# Tuning a nanobody against ribosomal protein bS20

The target is bS20, a protein of the bacterial small ribosomal subunit. The nanobody's site spans helical surfaces, a short connecting loop and the C-terminal tail.

Target sequence: MPNIKSAKKRVLVSKRRNAENTAKKSRVKTAVKKYNAAIAAGDVALAEQLLPATVSVIDRATSDGVFHPNTAARKKATLCRALDKLKKNA

Starting nanobody: EVQLVESGGGLVQAGGSLRLSCAASGRTDSIAYIGWFRQAPGKERTFVARIVSRSGSTYYADSVKGRFTISRDNAKNTVYLQMNSLKPEDTAIYYCAAALPGPDFPIIAYWGQGTQVTVSS

In silico complex, binder last:
Amino acid sequence: MPNIKSAKKRVLVSKRRNAENTAKKSRVKTAVKKYNAAIAAGDVALAEQLLPATVSVIDRATSDGVFHPNTAARKKATLCRALDKLKKNA
Amino acid sequence: EVQLVESGGGLVQAGGSLRLSCAASGRTDSIAYIGWFRQAPGKERTFVARIVSRSGSTYYADSVKGRFTISRDNAKNTVYLQMNSLKPEDTAIYYCAAALPGPDFPIIAYWGQGTQVTVSS
């Protein structure tokens, strides 16, 4: 069994990792929100400009373990489908 | 609450040019984009071009890219479609449309009455 000092260290490391993951999720949410606003405005050029950066933020969070790869794939597919729909329905 | 009036249609020979106008009036401050659509005889209405109200960004159907230019005069609340190098397949009724922001996607809420463009060979 770990001693008391080892248990306290593990709790502190877990709290820091949780805060880091929350910040990474927030960065993804912010990027996706900005992209979705471009879609809602009908702005293909802005959506195309934002897409690579938004995908990159999702991919970095996934590499850091914030999302399961299947969850990340679904998020990216949703972004791409929205842009394709805007182009087709335009 | 938004009225759209198209003008500038007519008969033109292939290779010619025509400029359509769409005058917007009413509550225009909430419009996401103004666009042009066209309907050829016996066909469905299809997208031609749009201009985003906030950014001025433009987007074109592949069939008109490089030949048509959409633009806007903010002082007159008027959107233009400059149509160059016209082809017989451009013959259609051209409609102006105004889209409002939807929760996830823009929604076309207003249509003009249409203006006929006929391109003879």

Numbering is sequential along each chain. Initially, the nanobody's CDR2 meets the target's Gly42–Asp43 loop, CDR1 lies against Ala41 and Gly42, and CDR3 covers Ile39, Ala40, Lys85 and Leu86.

The structures here are modeled, so every effect on binding is a prediction, not a measurement. All mutations are in the nanobody. Each variant is compared with the parent sequence, the best design so far, and its mutations are dropped unless stated otherwise.

## Ser57 to Leu

Can this CDR2 position take a hydrophobic side chain?

Result: Leucine is predicted to be very damaging. Serine hydrogen-bonds to target Asp43, which leucine's side chain cannot do, perhaps explaining why no reliable pose emerges.

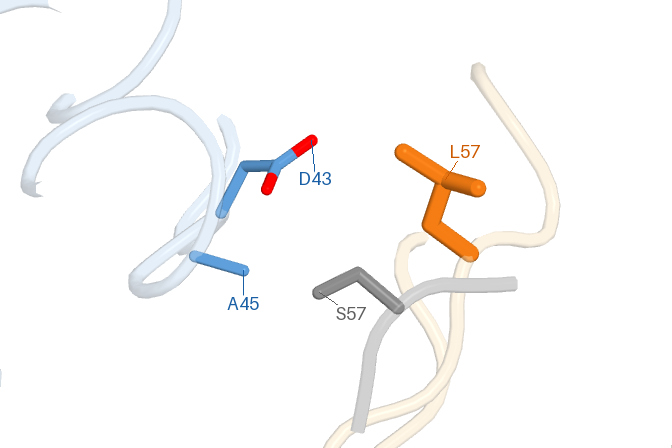
Ser57 to Leu, with the old side chain gray, the new orange, and target Asp43 and Ala45 blue. Throughout, dashed lines are the polar contacts of just the one model drawn; some don't hold up in repeat predictions, and the text doesn't count them.

## Arg50 to Tyr

Can a ring replace this CDR2 arginine?

Result: Tyrosine is predicted to diminish binding sharply. Arginine hydrogen-bonds to the target's Gly42 backbone and touches Leu86 and Ala90. Docking becomes uncertain, possibly because tyrosine lacks its flexible reach.

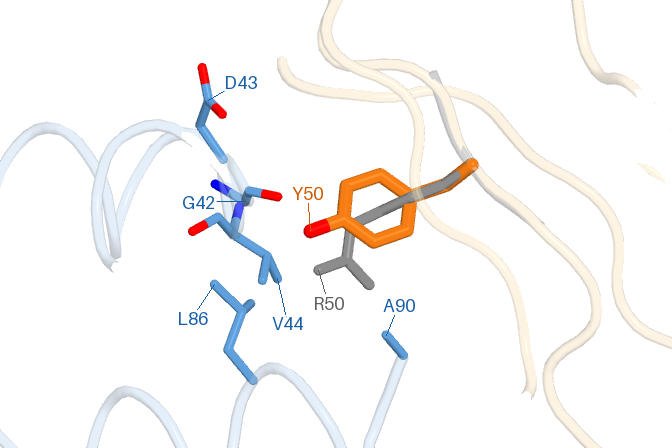
Arg50 to Tyr, overlaid on the parent pose near target Gly42 and Leu86.

## Tyr59 to Trp

What does a larger ring do in CDR2?

Result: Tryptophan is predicted to boost binding and joins the parent sequence. It keeps tyrosine's packing against target Val44 and Lys87 and adds a hydrogen bond to the Lys87 backbone, a plausible source of the gain.

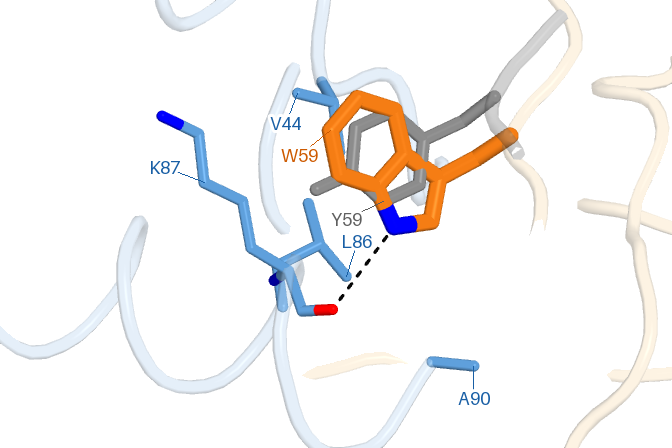
Tyr59 to Trp beside target Val44 and Lys87.

## Tyr33 to Glu, Ser57 to His, Trp59 to Tyr

How does a CDR1 charge combine with two CDR2 changes?

Result: The variant comes out far behind in the prediction, with no dependable pose. The replaced residues contact target Gly42, Asp43, Val44 and Lys87, and no single mutation can be blamed.

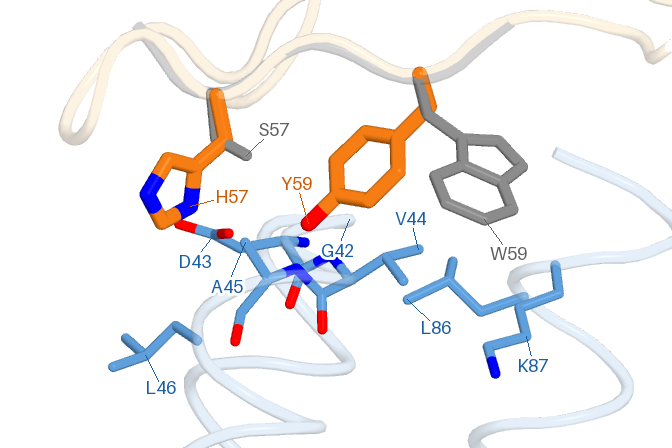
Trp59 to Tyr and Ser57 to His, overlaid on the parent pose near target Asp43 and Lys87.

## Trp59 to Leu

Is hydrophobicity enough here?

Result: Leucine is predicted to be very harmful, leaving the nanobody's placement unclear. It probably cannot cover target Val44 and Lys87 as either aromatic residue does.

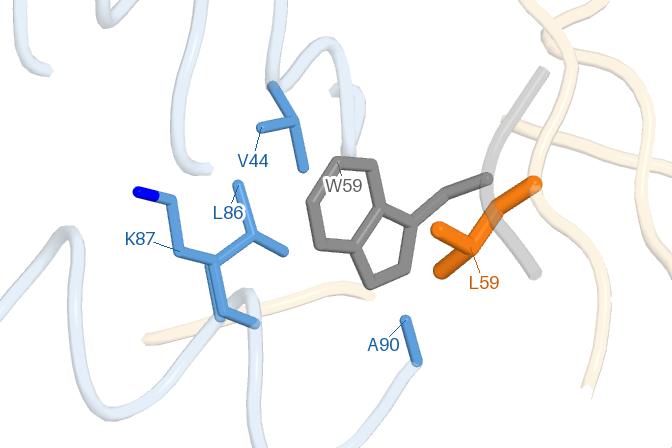
Trp59 to Leu beside target Val44 and Lys87.

## Ala32 to Lys, Ser55 to Gly, Ser57 to Gly

What if CDR1 gains a lysine and CDR2 two glycines?

Result: This combination is predicted to be highly damaging, and its pose is unresolved. Both serine hydrogen bonds to target Asp43 become impossible, while lysine may crowd target Ala41, where alanine rests.

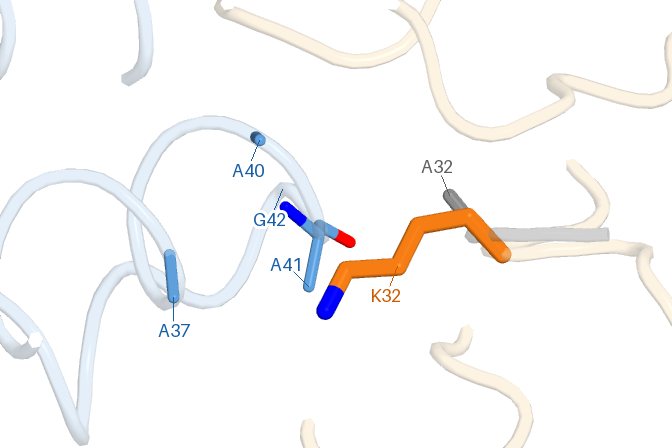
Ala32 to Lys, overlaid on the parent pose near target Ala41.

## Tyr33 to Ile, Val52 to Ile, Asp104 to Trp

Do greasier side chains suit all three CDRs?

Result: Together they are predicted to diminish binding greatly. In the parent, Tyr33 meets target Gly42, Val52 meets Asp43, and Asp104 grazes Ile39. Without a trustworthy pose, the cause stays open.

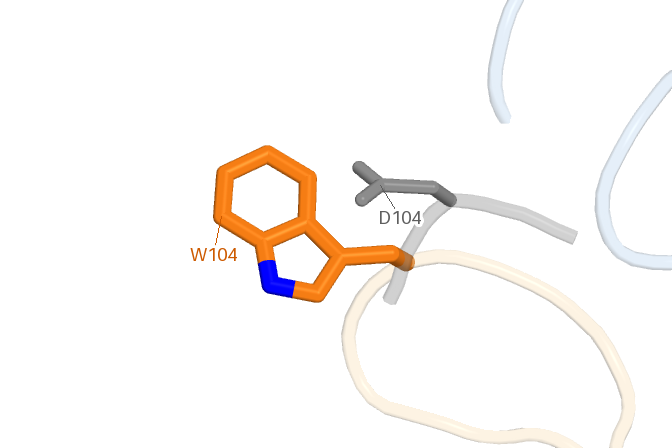
Asp104 to Trp, overlaid on the parent pose with no target residue close enough to draw.

## Tyr33 to Asp, Phe105 to Tyr, Pro106 to Ala

What happens with an acid in CDR1 and a reworked CDR3?

Result: The variant falls far behind in the prediction and cannot be placed reliably. Changing Phe105 and Pro106 may disturb packing against target Ala40, Lys85 and Leu86, though losing Tyr33's ring beside target Gly42 could contribute.

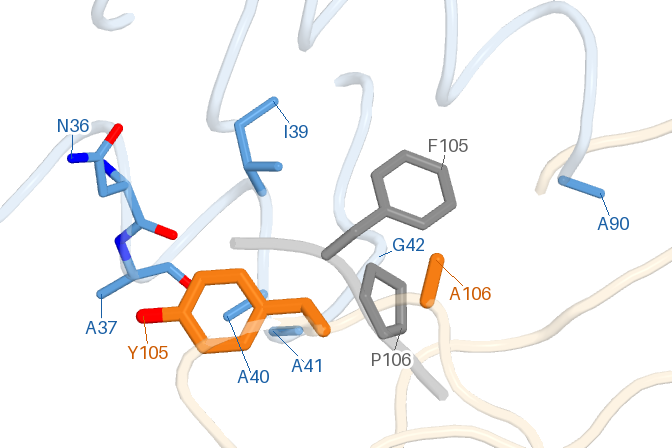
Phe105 to Tyr and Pro106 to Ala, overlaid on the parent pose near target Ile39 and Ala40.

## Asp104 to Thr, Phe105 to Leu

How does CDR3 fare without this charge and ring?

Result: The pair is predicted to be advantageous, and both enter the parent sequence. Where aspartate only brushes target Ile39, Thr104 makes a backbone-to-backbone hydrogen bond with target Ala40. Leu105 keeps the contacts with target Lys85 and Leu86. The loop may sit better, though neither mutation is tested alone.

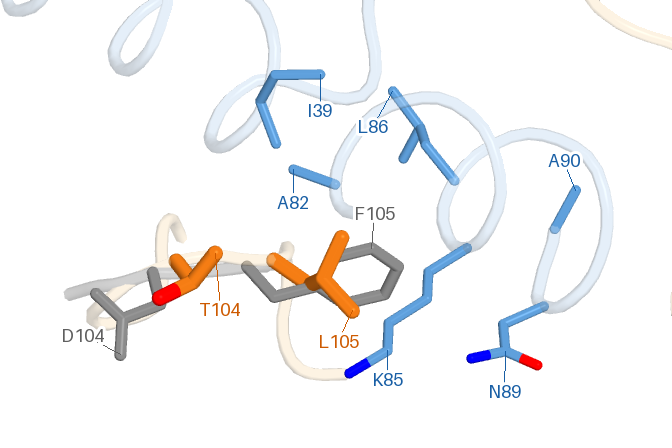
Asp104 to Thr and Phe105 to Leu near target Ile39, Lys85 and Leu86.

## Arg50 to His, Leu100 to Tyr, Gly102 to Glu

Can a CDR2 histidine work alongside a bulkier CDR3?

Result: The trio is predicted to be very harmful, with no settled pose. Leu100 and Gly102 only skim target Ala40, so losing arginine's bond to target Gly42 is a likely, unproven cause.

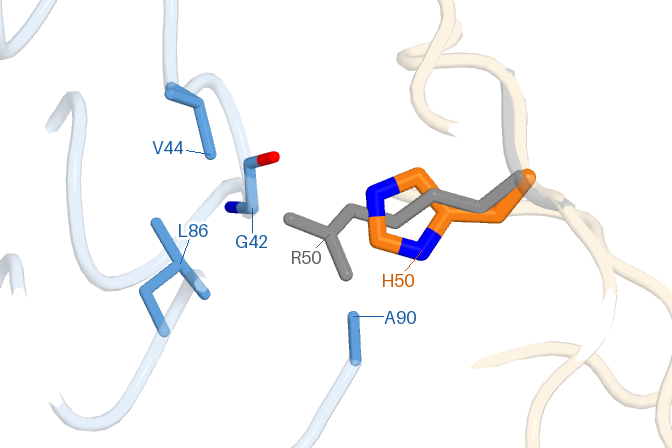
Arg50 to His, overlaid on the parent pose near target Gly42 and Leu86.

## Pro106 to Met

Does a flexible side chain suit this CDR3 position?

Result: Methionine is predicted to diminish binding severely, and placement becomes doubtful. Proline nestles against target Ala40 and Leu86, and its ring probably also holds the loop in shape.

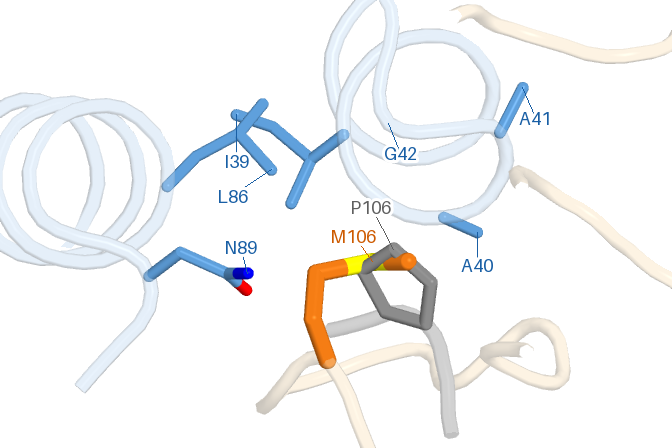
Pro106 to Met beside target Ala40 and Leu86.

## Arg50 to Ser, Ser55 to Ala, Gly102 to Ala

What if CDR2 side chains shrink while CDR3 gains a methyl group?

Result: The prediction puts this variant far behind, without a convincing pose. It removes the groups that hydrogen-bond to target Gly42 and Asp43, which may matter more than the change near Ala40.

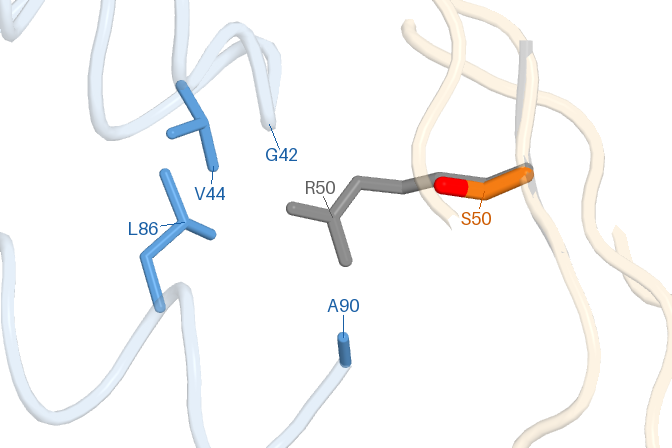
Arg50 to Ser, overlaid on the parent pose near target Gly42 and Leu86.

## Val52 to Thr

Can a polar lookalike replace this CDR2 valine?

Result: Threonine is predicted to be harmful. Both residues lie against target Gly42 and Asp43, so the contacts do not explain it. Partly burying a hydroxyl may carry a cost.

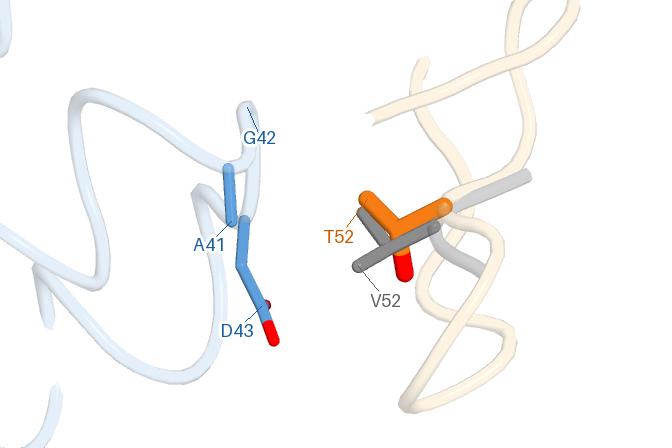
Val52 to Thr beside target Gly42 and Asp43.

## Arg50 to Leu

Can nonpolar packing stand in for arginine?

Result: Leucine is predicted to be severely damaging, and no clear pose forms. Its side chain cannot hydrogen-bond to target Gly42, suggesting that arginine's polar tip matters.

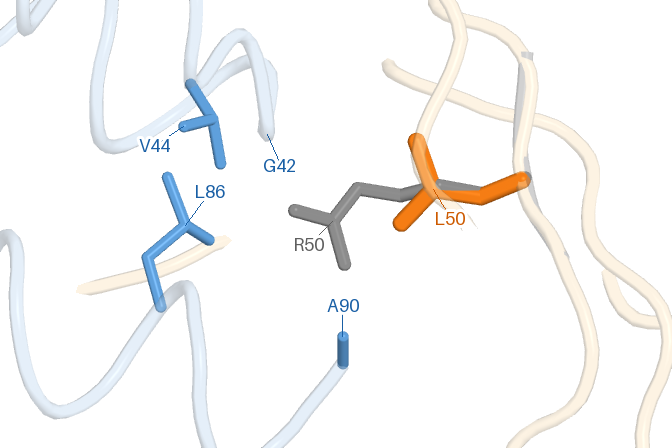
Arg50 to Leu, overlaid on the parent pose near target Gly42 and Leu86.

## Leu100 to Met, Gly102 to Leu, Thr104 to Ser

How adaptable is the CDR3 stretch facing target Ala40?

Result: These mutations are predicted to diminish binding greatly. Met100 has no lasting contact, and Leu102 still only grazes target Ala40. Ser104 trades the backbone bond to Ala40 for glancing contacts with target Ile39 and Ala82, suggesting a displaced loop.

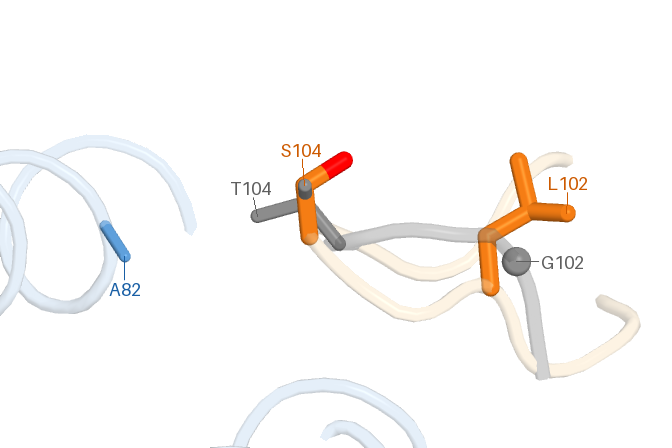
Thr104 to Ser and Gly102 to Leu with target Ala82.

## Tyr33 to Asn

Does CDR1 need this ring?

Result: Asparagine is predicted to be harmless but no real gain, so the parent keeps tyrosine. Faint contacts with target Ala41 and Gly42 give way to a hydrogen bond with the Ala41 backbone, which may merely repay the cost of shedding water.

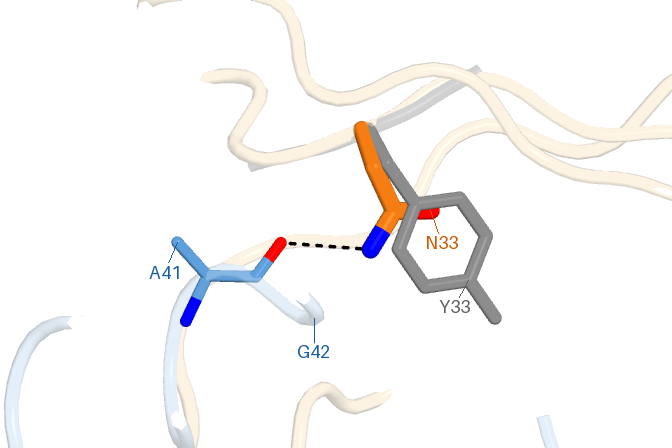
Tyr33 to Asn beside target Ala41 and Gly42.

## Val52 to Ile, Leu100 to Tyr, Pro106 to Gly

How do two larger residues combine with a CDR3 glycine?

Result: The set is predicted to be very damaging, leaving the pose undetermined. Losing proline's fit against target Ala40 and Leu86 could suffice, though added bulk near Gly42, Asp43 or Ala40 may contribute.

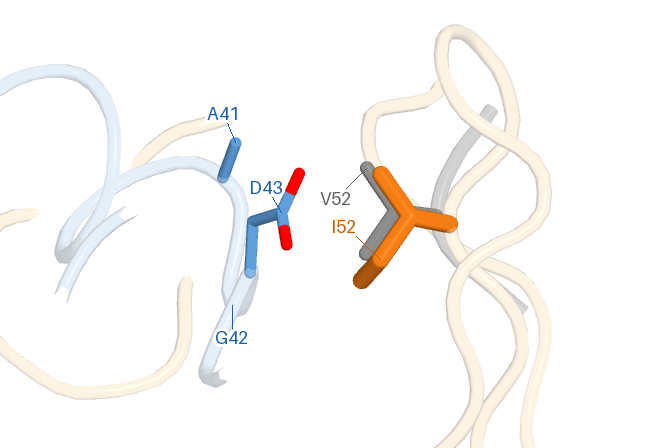
Val52 to Ile beside target Gly42 and Asp43.

## Ser57 to Leu, Trp59 to Tyr

Does Leu57 behave differently beside a smaller ring?

Result: This variant also comes out far behind in the prediction, with uncertain docking. It gives up the side chains that hydrogen-bond to target Asp43 and Lys87, and leucine's earlier showing makes it the likelier culprit.

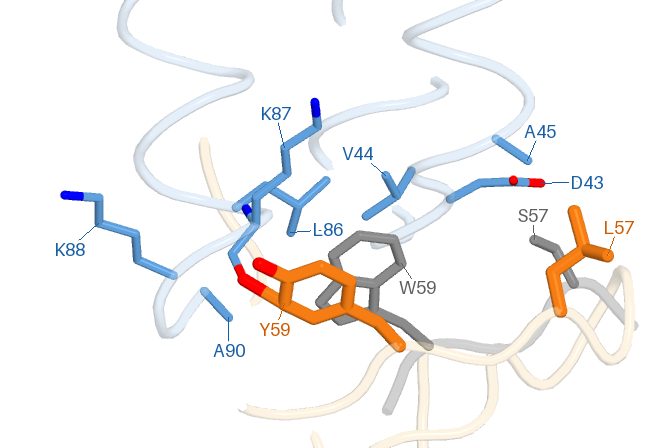
Ser57 to Leu and Trp59 to Tyr near target Asp43, Val44 and Lys87.

## Val52 to Tyr, Ser57 to Asn, Trp59 to Tyr

What do two tyrosines and an asparagine do in CDR2?

Result: They are predicted to be helpful, and all three are kept. The pose shifts. Tyr52 leaves valine's contact with target Asp43, spreads across Gly42, Val44 and Leu86, and hydrogen-bonds to the Leu86 backbone. Asn57 rests on target Val44 instead of bonding to Asp43, while Tyr59 retains only packing against Lys87.

Nanobody Arg50 exchanges its Gly42 bond and Leu86 packing for hydrogen bonds to the target's Lys88 and Ala90 backbone. Nanobody Arg54 now meets target Asp43, and Ala32 leaves target Ala41. The gain may reflect this whole rearrangement.

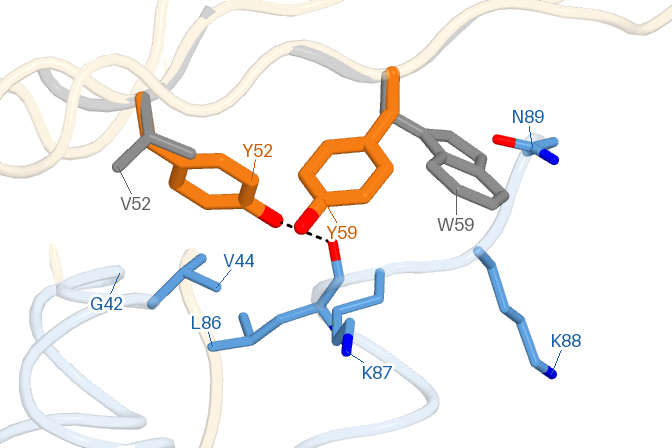
Val52 to Tyr and Trp59 to Tyr near target Val44, Leu86 and Lys87, with the old nanobody overlaid on the new pose.

## What bS20 wants from a binder

This last variant is the best overall, far ahead of the start in the prediction and with a confidently modeled interface. Its net mutations are Val52 to Tyr, Ser57 to Asn, Asp104 to Thr and Phe105 to Leu.

Final nanobody: EVQLVESGGGLVQAGGSLRLSCAASGRTDSIAYIGWFRQAPGKERTFVARIYSRSGNTYYADSVKGRFTISRDNAKNTVYLQMNSLKPEDTAIYYCAAALPGPTLPIIAYWGQGTQVTVSS

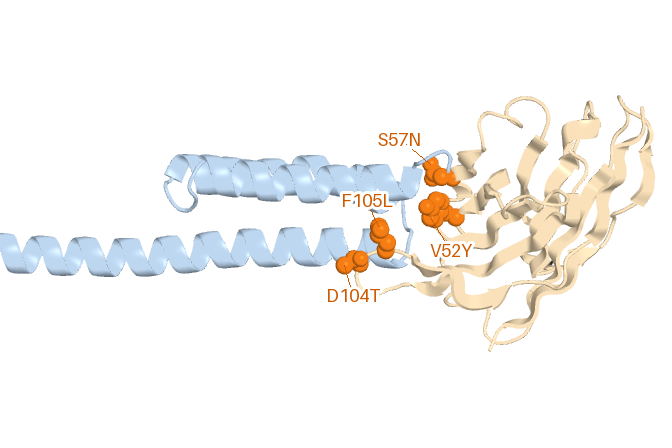
The final complex, with the target pale blue, the nanobody pale orange and side chains that differ from the start as orange spheres.

The predictions favor hydrogen bonds to the target's exposed backbone, surrounded by packing around Val44 and Leu86. In CDR2, that means the long hydrogen-bond donor Arg50, an aromatic residue at 59 and a small polar one at 57, with Tyr52 favored in combination with Asn57 and Tyr59. In CDR3, they favor rigid Pro106 against target Ala40 and Leu86, and Thr104 paired with a hydrophobic Leu105 against target Lys85.

They disfavor replacing nanobody Arg50 or Pro106, leucine at 57 or 59, and threonine at 52. Those preferences come from before the pose shift, so they need rechecking in the final arrangement.